Biochemist: The target is a bacterial YdhG-like domain-containing protein.

Target sequence: MNQSNFQIIFNQLRTFLKKHENELIVKTDSEATYYLDSERVFQKNNKPYFFGSVSIKKNYVSYYLMPVYVFPELLDHISPELKKRMQGKSCFNFKTNDEELFEELGELTDQSFERFKKEGMI

Starting binder sequence: NNAGKTRREQLMDVVEDIQDLFTNYLEEMIRIAQSPQGPEPEEEEKQAFREAEEKMDALMDDFKAQ

Backbone model:
Amino acid sequence: MNQSNFQIIFNQLRTFLKKHENELIVKTDSEATYYLDSERVFQKNNKPYFFGSVSIKKNYVSYYLMPVYVFPELLDHISPELKKRMQGKSCFNFKTNDEELFEELGELTDQSFERFKKEGMI
Amino acid sequence: NNAGKTRREQLMDVVEDIQDLFTNYLEEMIRIAQSPQGPEPEEEEKQAFREAEEKMDALMDDFKAQ
Repeated sequence: MNQSNFQIIFNQLRTFLKKHENELIVKTDSEATYYLDSERVFQKNNKPYFFGSVSIKKNYVSYYLMPVYVFPELLDHISPELKKRMQGKSCFNFKTNDEELFEELGELTDQSFERFKKEGMI
Repeated sequence: NNAGKTRREQLMDVVEDIQDLFTNYLEEMIRIAQSPQGPEPEEEEKQAFREAEEKMDALMDDFKAQ
């Protein structure tokens, strides 16, 4: 069934975010959503910077990275195959397990994390 | 109001507004995932994301044009 396949995909993608959890804040951690904020906050509204999230949807698993929206040069070297999985400028959608694309996304997540640290957003 | 702000402070103000749009979309999608009666989920989810991102892009484009 699609739900057990999506759970496998979700569990793998979650590990890329979870790697950085000790320097971030886990806002949501459920079987269907993993959501990370920074400890750092915006000056005006005092809300934390959003880092990234992965969620099981009805028809795919969605992976969100705020850093690639703010700093789009992070995407300059991703493969055409990973680029095809993007919806818009900050979301990657997956229906099938693709270990090579997932490894690439993990590397992008690490680069995104380091960029937010460099910018003082983590 | 940009009076007295550095370019980086102006950027962070824009990112604050952009993030509000984005996280409102994310929280809405989490709520909808628990609903049995939504419209056709894939097209409606994609449309909601496009609408949020169009507003985000408009804010970023306006900032870059200044």

Structural biologist: All the structures and outcomes here are computed predictions, with no experimental confirmation.

Biochemist: What does Phe49Asn do in the binder's second helix?

Structural biologist: It is predicted to weaken binding. Phe49 lies against the target's Tyr64, Gln87 and Cys91, whereas asparagine reaches only Gln87. Binder Tyr25 also loses its hold on Tyr64. A small amide probably cannot replace the ring's broad nonpolar surface.

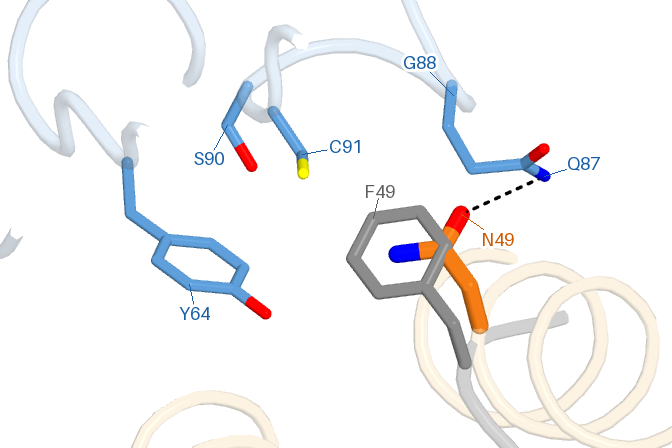
Phe49Asn near target Tyr64, Gln87 and Cys91, with the old side chain gray, the new one orange and target residues blue. Only one of the repeated predictions is pictured each time, with dashes for its possible hydrogen bonds; a bond that most other predictions lack is treated as absent in the text.

Biochemist: And Phe22Met/Asp57Arg, one mutation in each helix?

Structural biologist: Predicted affinity is lower than for the starting design. Methionine keeps the contacts with target Phe50 and Tyr64 but loses Met66. Asp57 hydrogen-bonds to target Tyr69 and forms a salt bridge with Lys89, while arginine only grazes them, perhaps repelled by the lysine. Either mutation could be responsible.

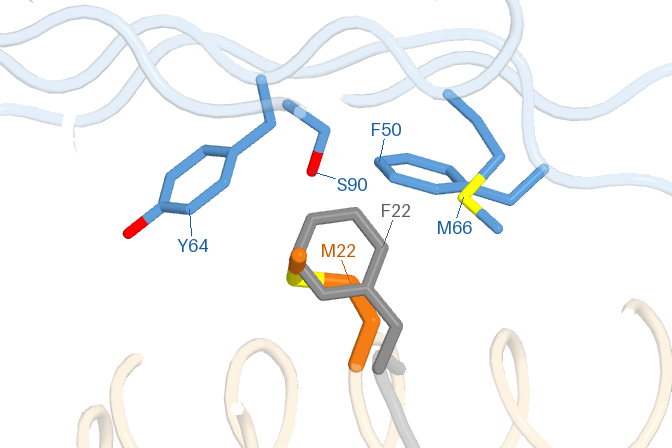
Phe22Met beside target Phe50, Tyr64 and Met66.

Biochemist: What about Ile30Gln, in the first helix?

Structural biologist: It is predicted to be advantageous, and this becomes the best design so far. Isoleucine rests on target Thr33, while glutamine just brushes Thr28, Thr33 and Tyr35. An amide may suit these polar neighbors, but the contacts do not really explain the gain.

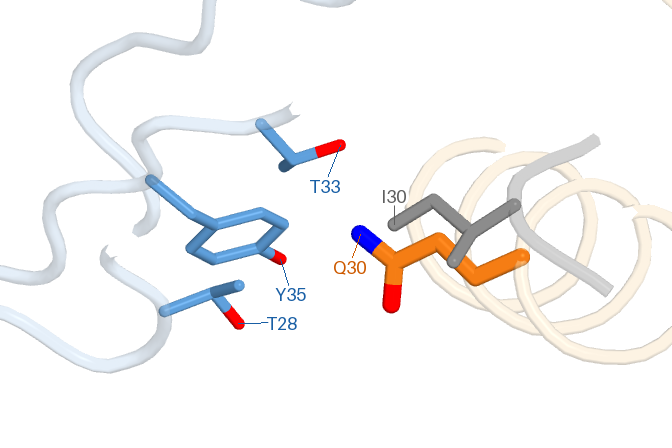
Ile30Gln near target Thr28, Thr33 and Tyr35.

Biochemist: With Gln30 carried forward, how does Glu45Ile/Lys46Leu fare in the second helix?

Structural biologist: Predicted affinity decreases sharply. Glu45 has a salt bridge to target Lys57 and a hydrogen bond to Tyr60, and isoleucine's side chain can make neither. Leu46 keeps lysine's contact with target Gln87 but loses Tyr60. This patch seems to prefer polar partners, though the two effects cannot be separated.

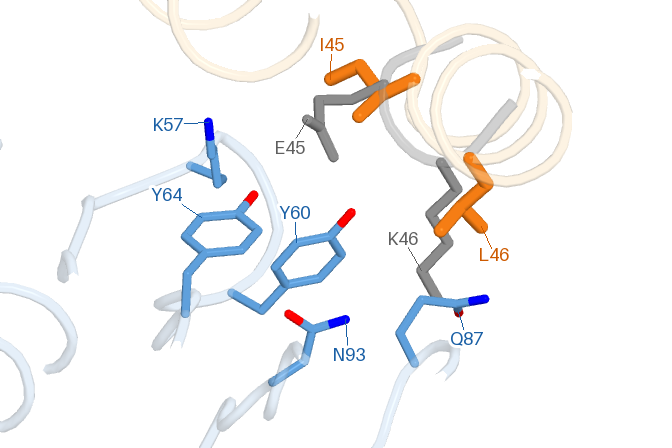
Glu45Ile/Lys46Leu with target Lys57, Tyr60 and Gln87.

Biochemist: What happens with Phe22Met alone?

Structural biologist: It is predicted to be tolerated, about level with the best design so far, and is not kept. In this background Phe22 touches target Phe50 and Tyr64, and methionine touches Phe50 and Met66. A flexible hydrophobic chain apparently serves here, which points to Asp57Arg as the likelier problem in the earlier pair.

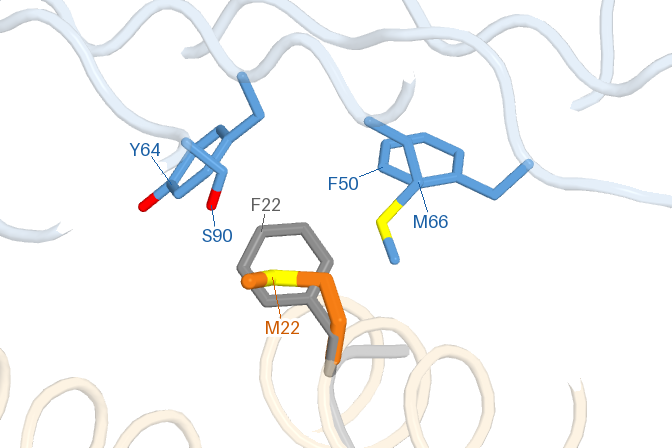
Phe22Met among target Phe50, Tyr64, Met66 and Ser90.

Biochemist: And Glu45Asp/Met56Leu, both in the second helix?

Structural biologist: The pair is predicted to be very damaging. Beforehand, Glu45 bonds to target Lys57 and Tyr60, and Met56 lies against target Tyr69, with a backbone hydrogen bond to it. The mutant cannot be placed reliably on the target, so its contacts cannot tell us which mutation matters.

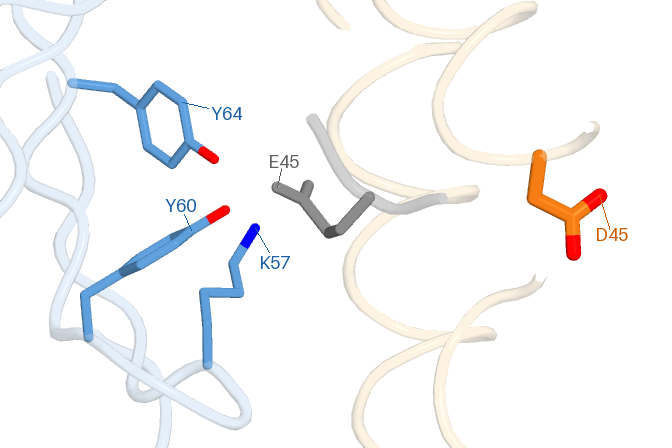
Glu45Asp near target Lys57 and Tyr60, with the variant superimposed on the earlier design's pose.

Biochemist: How about Glu42Trp/Met56Leu?

Structural biologist: Predicted affinity is far lower. Glu42, early in the second helix, contacts target Asn59 and Tyr60 and pairs with Lys95, a salt bridge tryptophan cannot form. The binding pose is again uncertain. Met56Leu appears in both of these designs, which makes it suspect without isolating it.

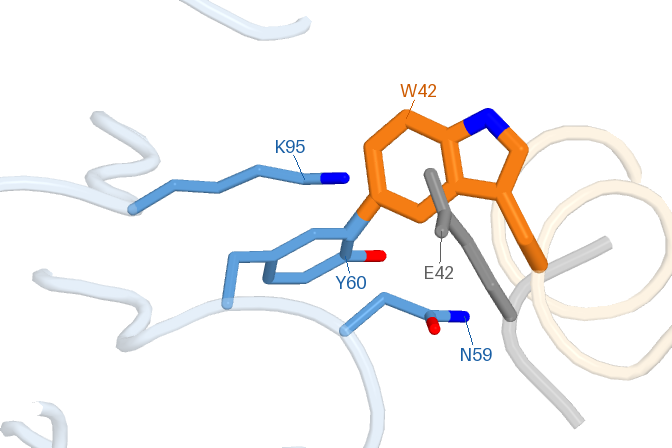
Glu42Trp with target Asn59, Tyr60 and Lys95.

Biochemist: What does Phe22Tyr do?

Structural biologist: Predicted affinity is essentially unchanged, so Phe22 stays. Tyrosine retains the contacts with target Phe50 and Tyr64, reaches Met66 and hydrogen-bonds to Ser90. That bond may only repay the cost of stripping water from the hydroxyl.

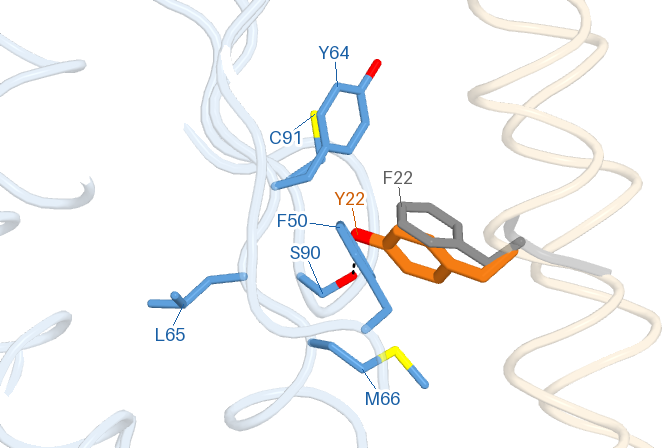
Phe22Tyr among target Phe50, Tyr64, Met66 and Ser90.

Biochemist: And Ile18Tyr/Phe22Met, a turn apart in the first helix?

Structural biologist: Together they are predicted to weaken binding. Ile18 touches target Tyr69, and tyrosine adds Met66 and a hydrogen bond to Ser90. However, Met22 loses target Phe50, and binder Tyr25 lets go of target Tyr64. Since Phe22Met alone is tolerated, the bulkier Tyr18, or the combination, probably disturbs the fit.

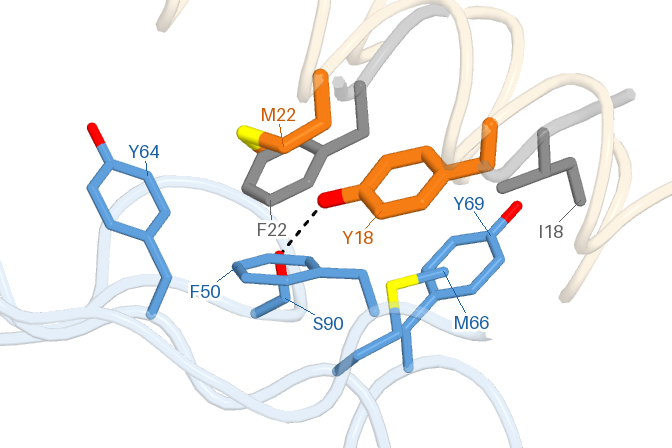
Ile18Tyr/Phe22Met with target Phe50, Tyr64, Met66, Tyr69 and Ser90.

Biochemist: How does Glu42Asn compare with the best design so far?

Structural biologist: Predicted affinity decreases greatly. Glutamate reaches target Asn59, Tyr60 and Lys95, but the shorter, neutral asparagine finds no lasting partner. The nearby salt bridge from binder Glu45 to target Lys57 also disappears. Glutamate's length and charge plausibly secure this end of the helix.

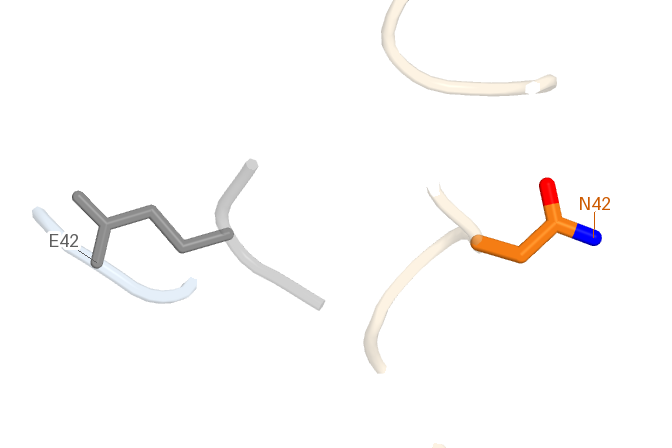
Glu42Asn, with the old binder superimposed on the new pose and no target residue near enough to draw.

Biochemist: What about Asp57Gln?

Structural biologist: It is predicted to be severely damaging. Glutamine still hydrogen-bonds to target Tyr69 and touches Lys89, but the salt bridge is gone. Farther away, binder Glu42 and Glu45 lose hydrogen bonds. With so much preserved locally, the negative charge looks like the important feature.

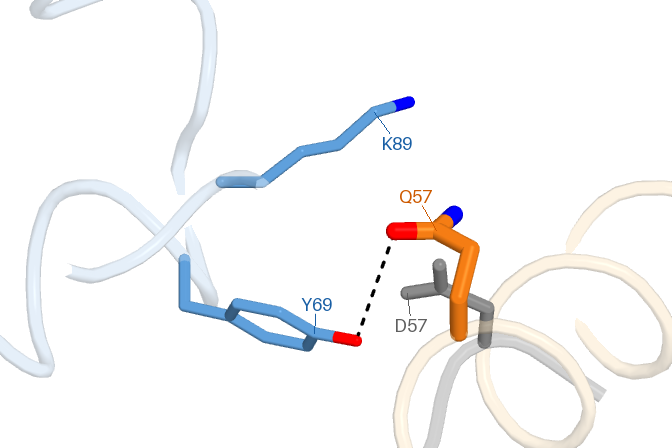
Asp57Gln beside target Tyr69 and Lys89.

Biochemist: And Asp13Leu, early in the first helix?

Structural biologist: Predicted affinity is lower. Aspartate sits against target Lys44, whereas leucine makes no persistent contact. Binder Glu16 also loses its salt bridge to Lys44 and its hydrogen bond to the backbone of target Asn45. An acid here may help hold that target loop close.

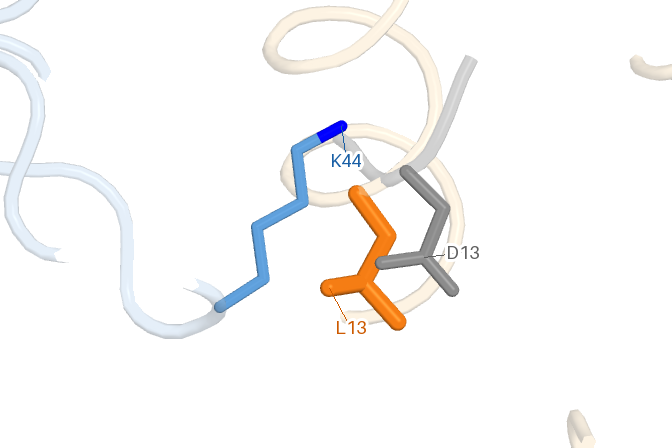
Asp13Leu near target Lys44.

Biochemist: How does Asp20Glu/Met56Arg fare?

Structural biologist: It is predicted to weaken binding substantially. Asp20, in the first helix, forms a salt bridge with target Lys47, which glutamate scarcely contacts despite having the same charge. Arg56 still leans on target Tyr69 but loses the backbone hydrogen bond. Altered reach, an added positive charge near target Lys89, or both could be to blame.

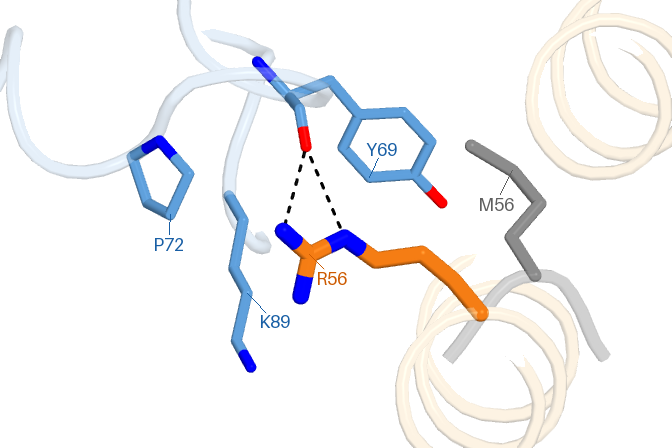
Met56Arg with target Tyr69, Pro72 and Lys89.

Biochemist: What about Leu11Phe/Gln30Ile, toward opposite ends of the first helix?

Structural biologist: Predicted affinity increases, making this the best design so far. Leu11 has no stable contact, while phenylalanine reaches target Val70 and Phe71. The restored Ile30 settles against target Thr33 and Tyr35, which glutamine only skims. This design differs from the start solely by Leu11Phe, so its advantage over the start probably comes from the ring covering that hydrophobic patch.

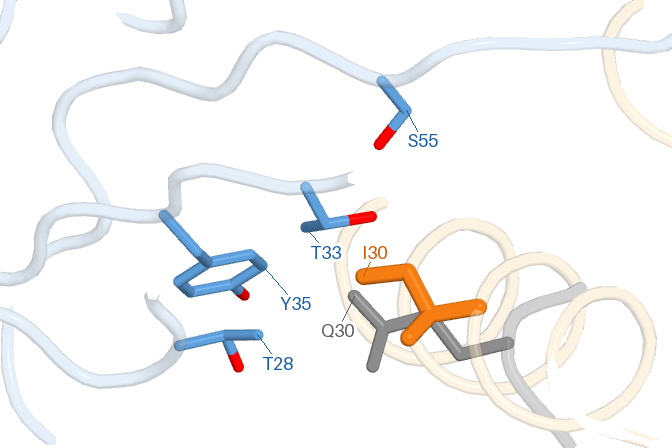
Gln30Ile near target Thr28, Thr33 and Tyr35.

Biochemist: With Phe11 and Ile30 carried forward, what does Glu45Gln/Asp57Val do?

Structural biologist: Predicted affinity is much lower. Gln45 loses glutamate's bonds to target Lys57 and Tyr60, and Val57 makes only glancing contact with target Tyr69 and Lys89. Each mutation removes an acid facing a lysine, so both may contribute.

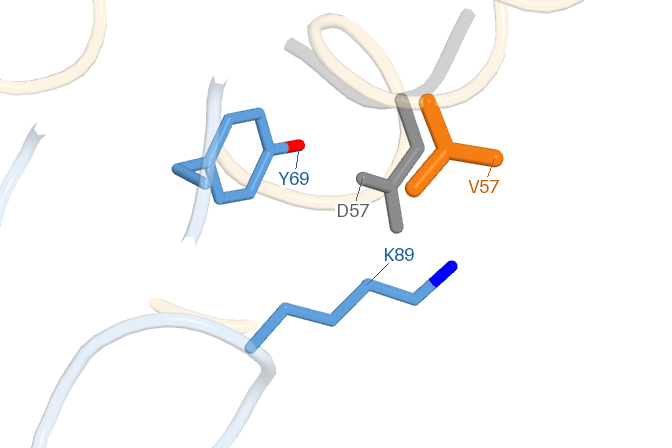
Asp57Val beside target Tyr69 and Lys89.

Biochemist: And Asp57Val by itself?

Structural biologist: Even alone, it is predicted to be highly damaging. The backbone hydrogen bond to target Tyr69 survives, but the side-chain hydrogen bond and the salt bridge to Lys89 do not. Together with the glutamine result, this suggests that neither a polar nor a hydrophobic neutral residue can stand in for the acid.

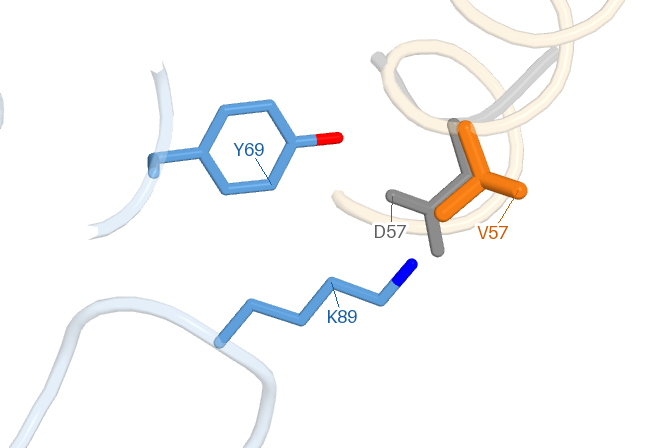
Asp57Val with target Tyr69 and Lys89.

Biochemist: What does Glu45Asp do on its own?

Structural biologist: It is predicted to strengthen binding, and it is kept. Aspartate preserves the salt bridge to target Lys57 and the hydrogen bond to Tyr60. Elsewhere, binder Tyr25 gains a hydrogen bond to Lys57, binder Glu42 regains its salt bridge to target Lys95, and binder Gln19 reaches target Met66. The shorter acid may let the helices seat better. It also casts more suspicion on Met56Leu in the earlier pair, although the background differs.

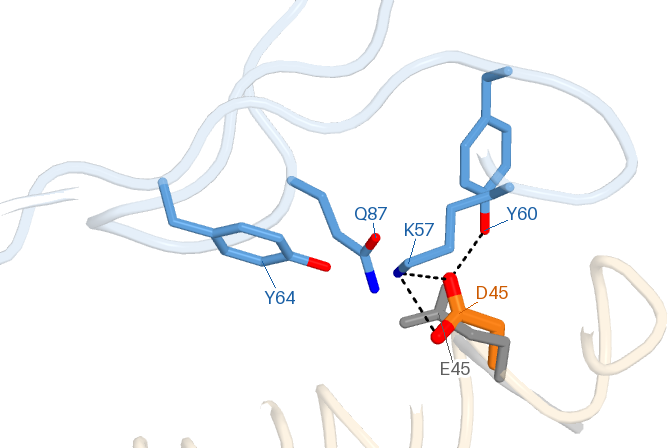
Glu45Asp with target Lys57, Tyr60, Tyr64 and Gln87.

Biochemist: Which design is best overall?

Structural biologist: The one carrying Leu11Phe/Glu45Asp. Its predicted affinity is far higher than the starting design's, and its interface is modelled with confidence.

Final binder sequence: NNAGKTRREQFMDVVEDIQDLFTNYLEEMIRIAQSPQGPEPEEEDKQAFREAEEKMDALMDDFKAQ

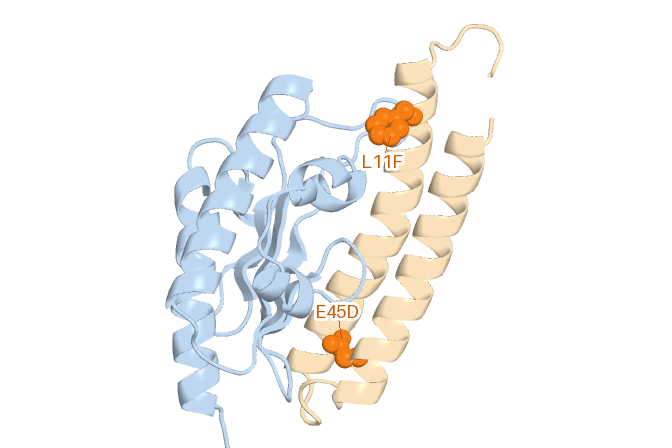
The final complex, with the target pale blue, the binder pale orange and the side chains changed by Leu11Phe/Glu45Asp as orange spheres.

Biochemist: So what does this target want from a binder?

Structural biologist: The predictions favor a hydrophobic center bordered by acids that meet the target's lysines. Binder Phe49 covers target Tyr64 and Cys91, and binder Phe11 extends the nonpolar contact to target Val70 and Phe71. Position 22, facing target Phe50, accepts phenylalanine, tyrosine or methionine, and position 30 accommodates glutamine as well as isoleucine.

Among the acids, they favor binder Asp57 opposite target Lys89, Glu42 opposite Lys95, Asp45 opposite Lys57 and Asp13 beside Lys44. Length seems to count along with charge, since aspartate does better than glutamate at position 45.

They argue against neutralizing those acids or putting a small polar residue at position 49. Binder Ile18, Asp20, Lys46 and Met56 are safest left alone, though that evidence comes only from paired mutations. The hydrogen bond from binder Tyr25 to target Tyr64 also looks worth preserving, because it vanishes in many designs with lower predicted affinity.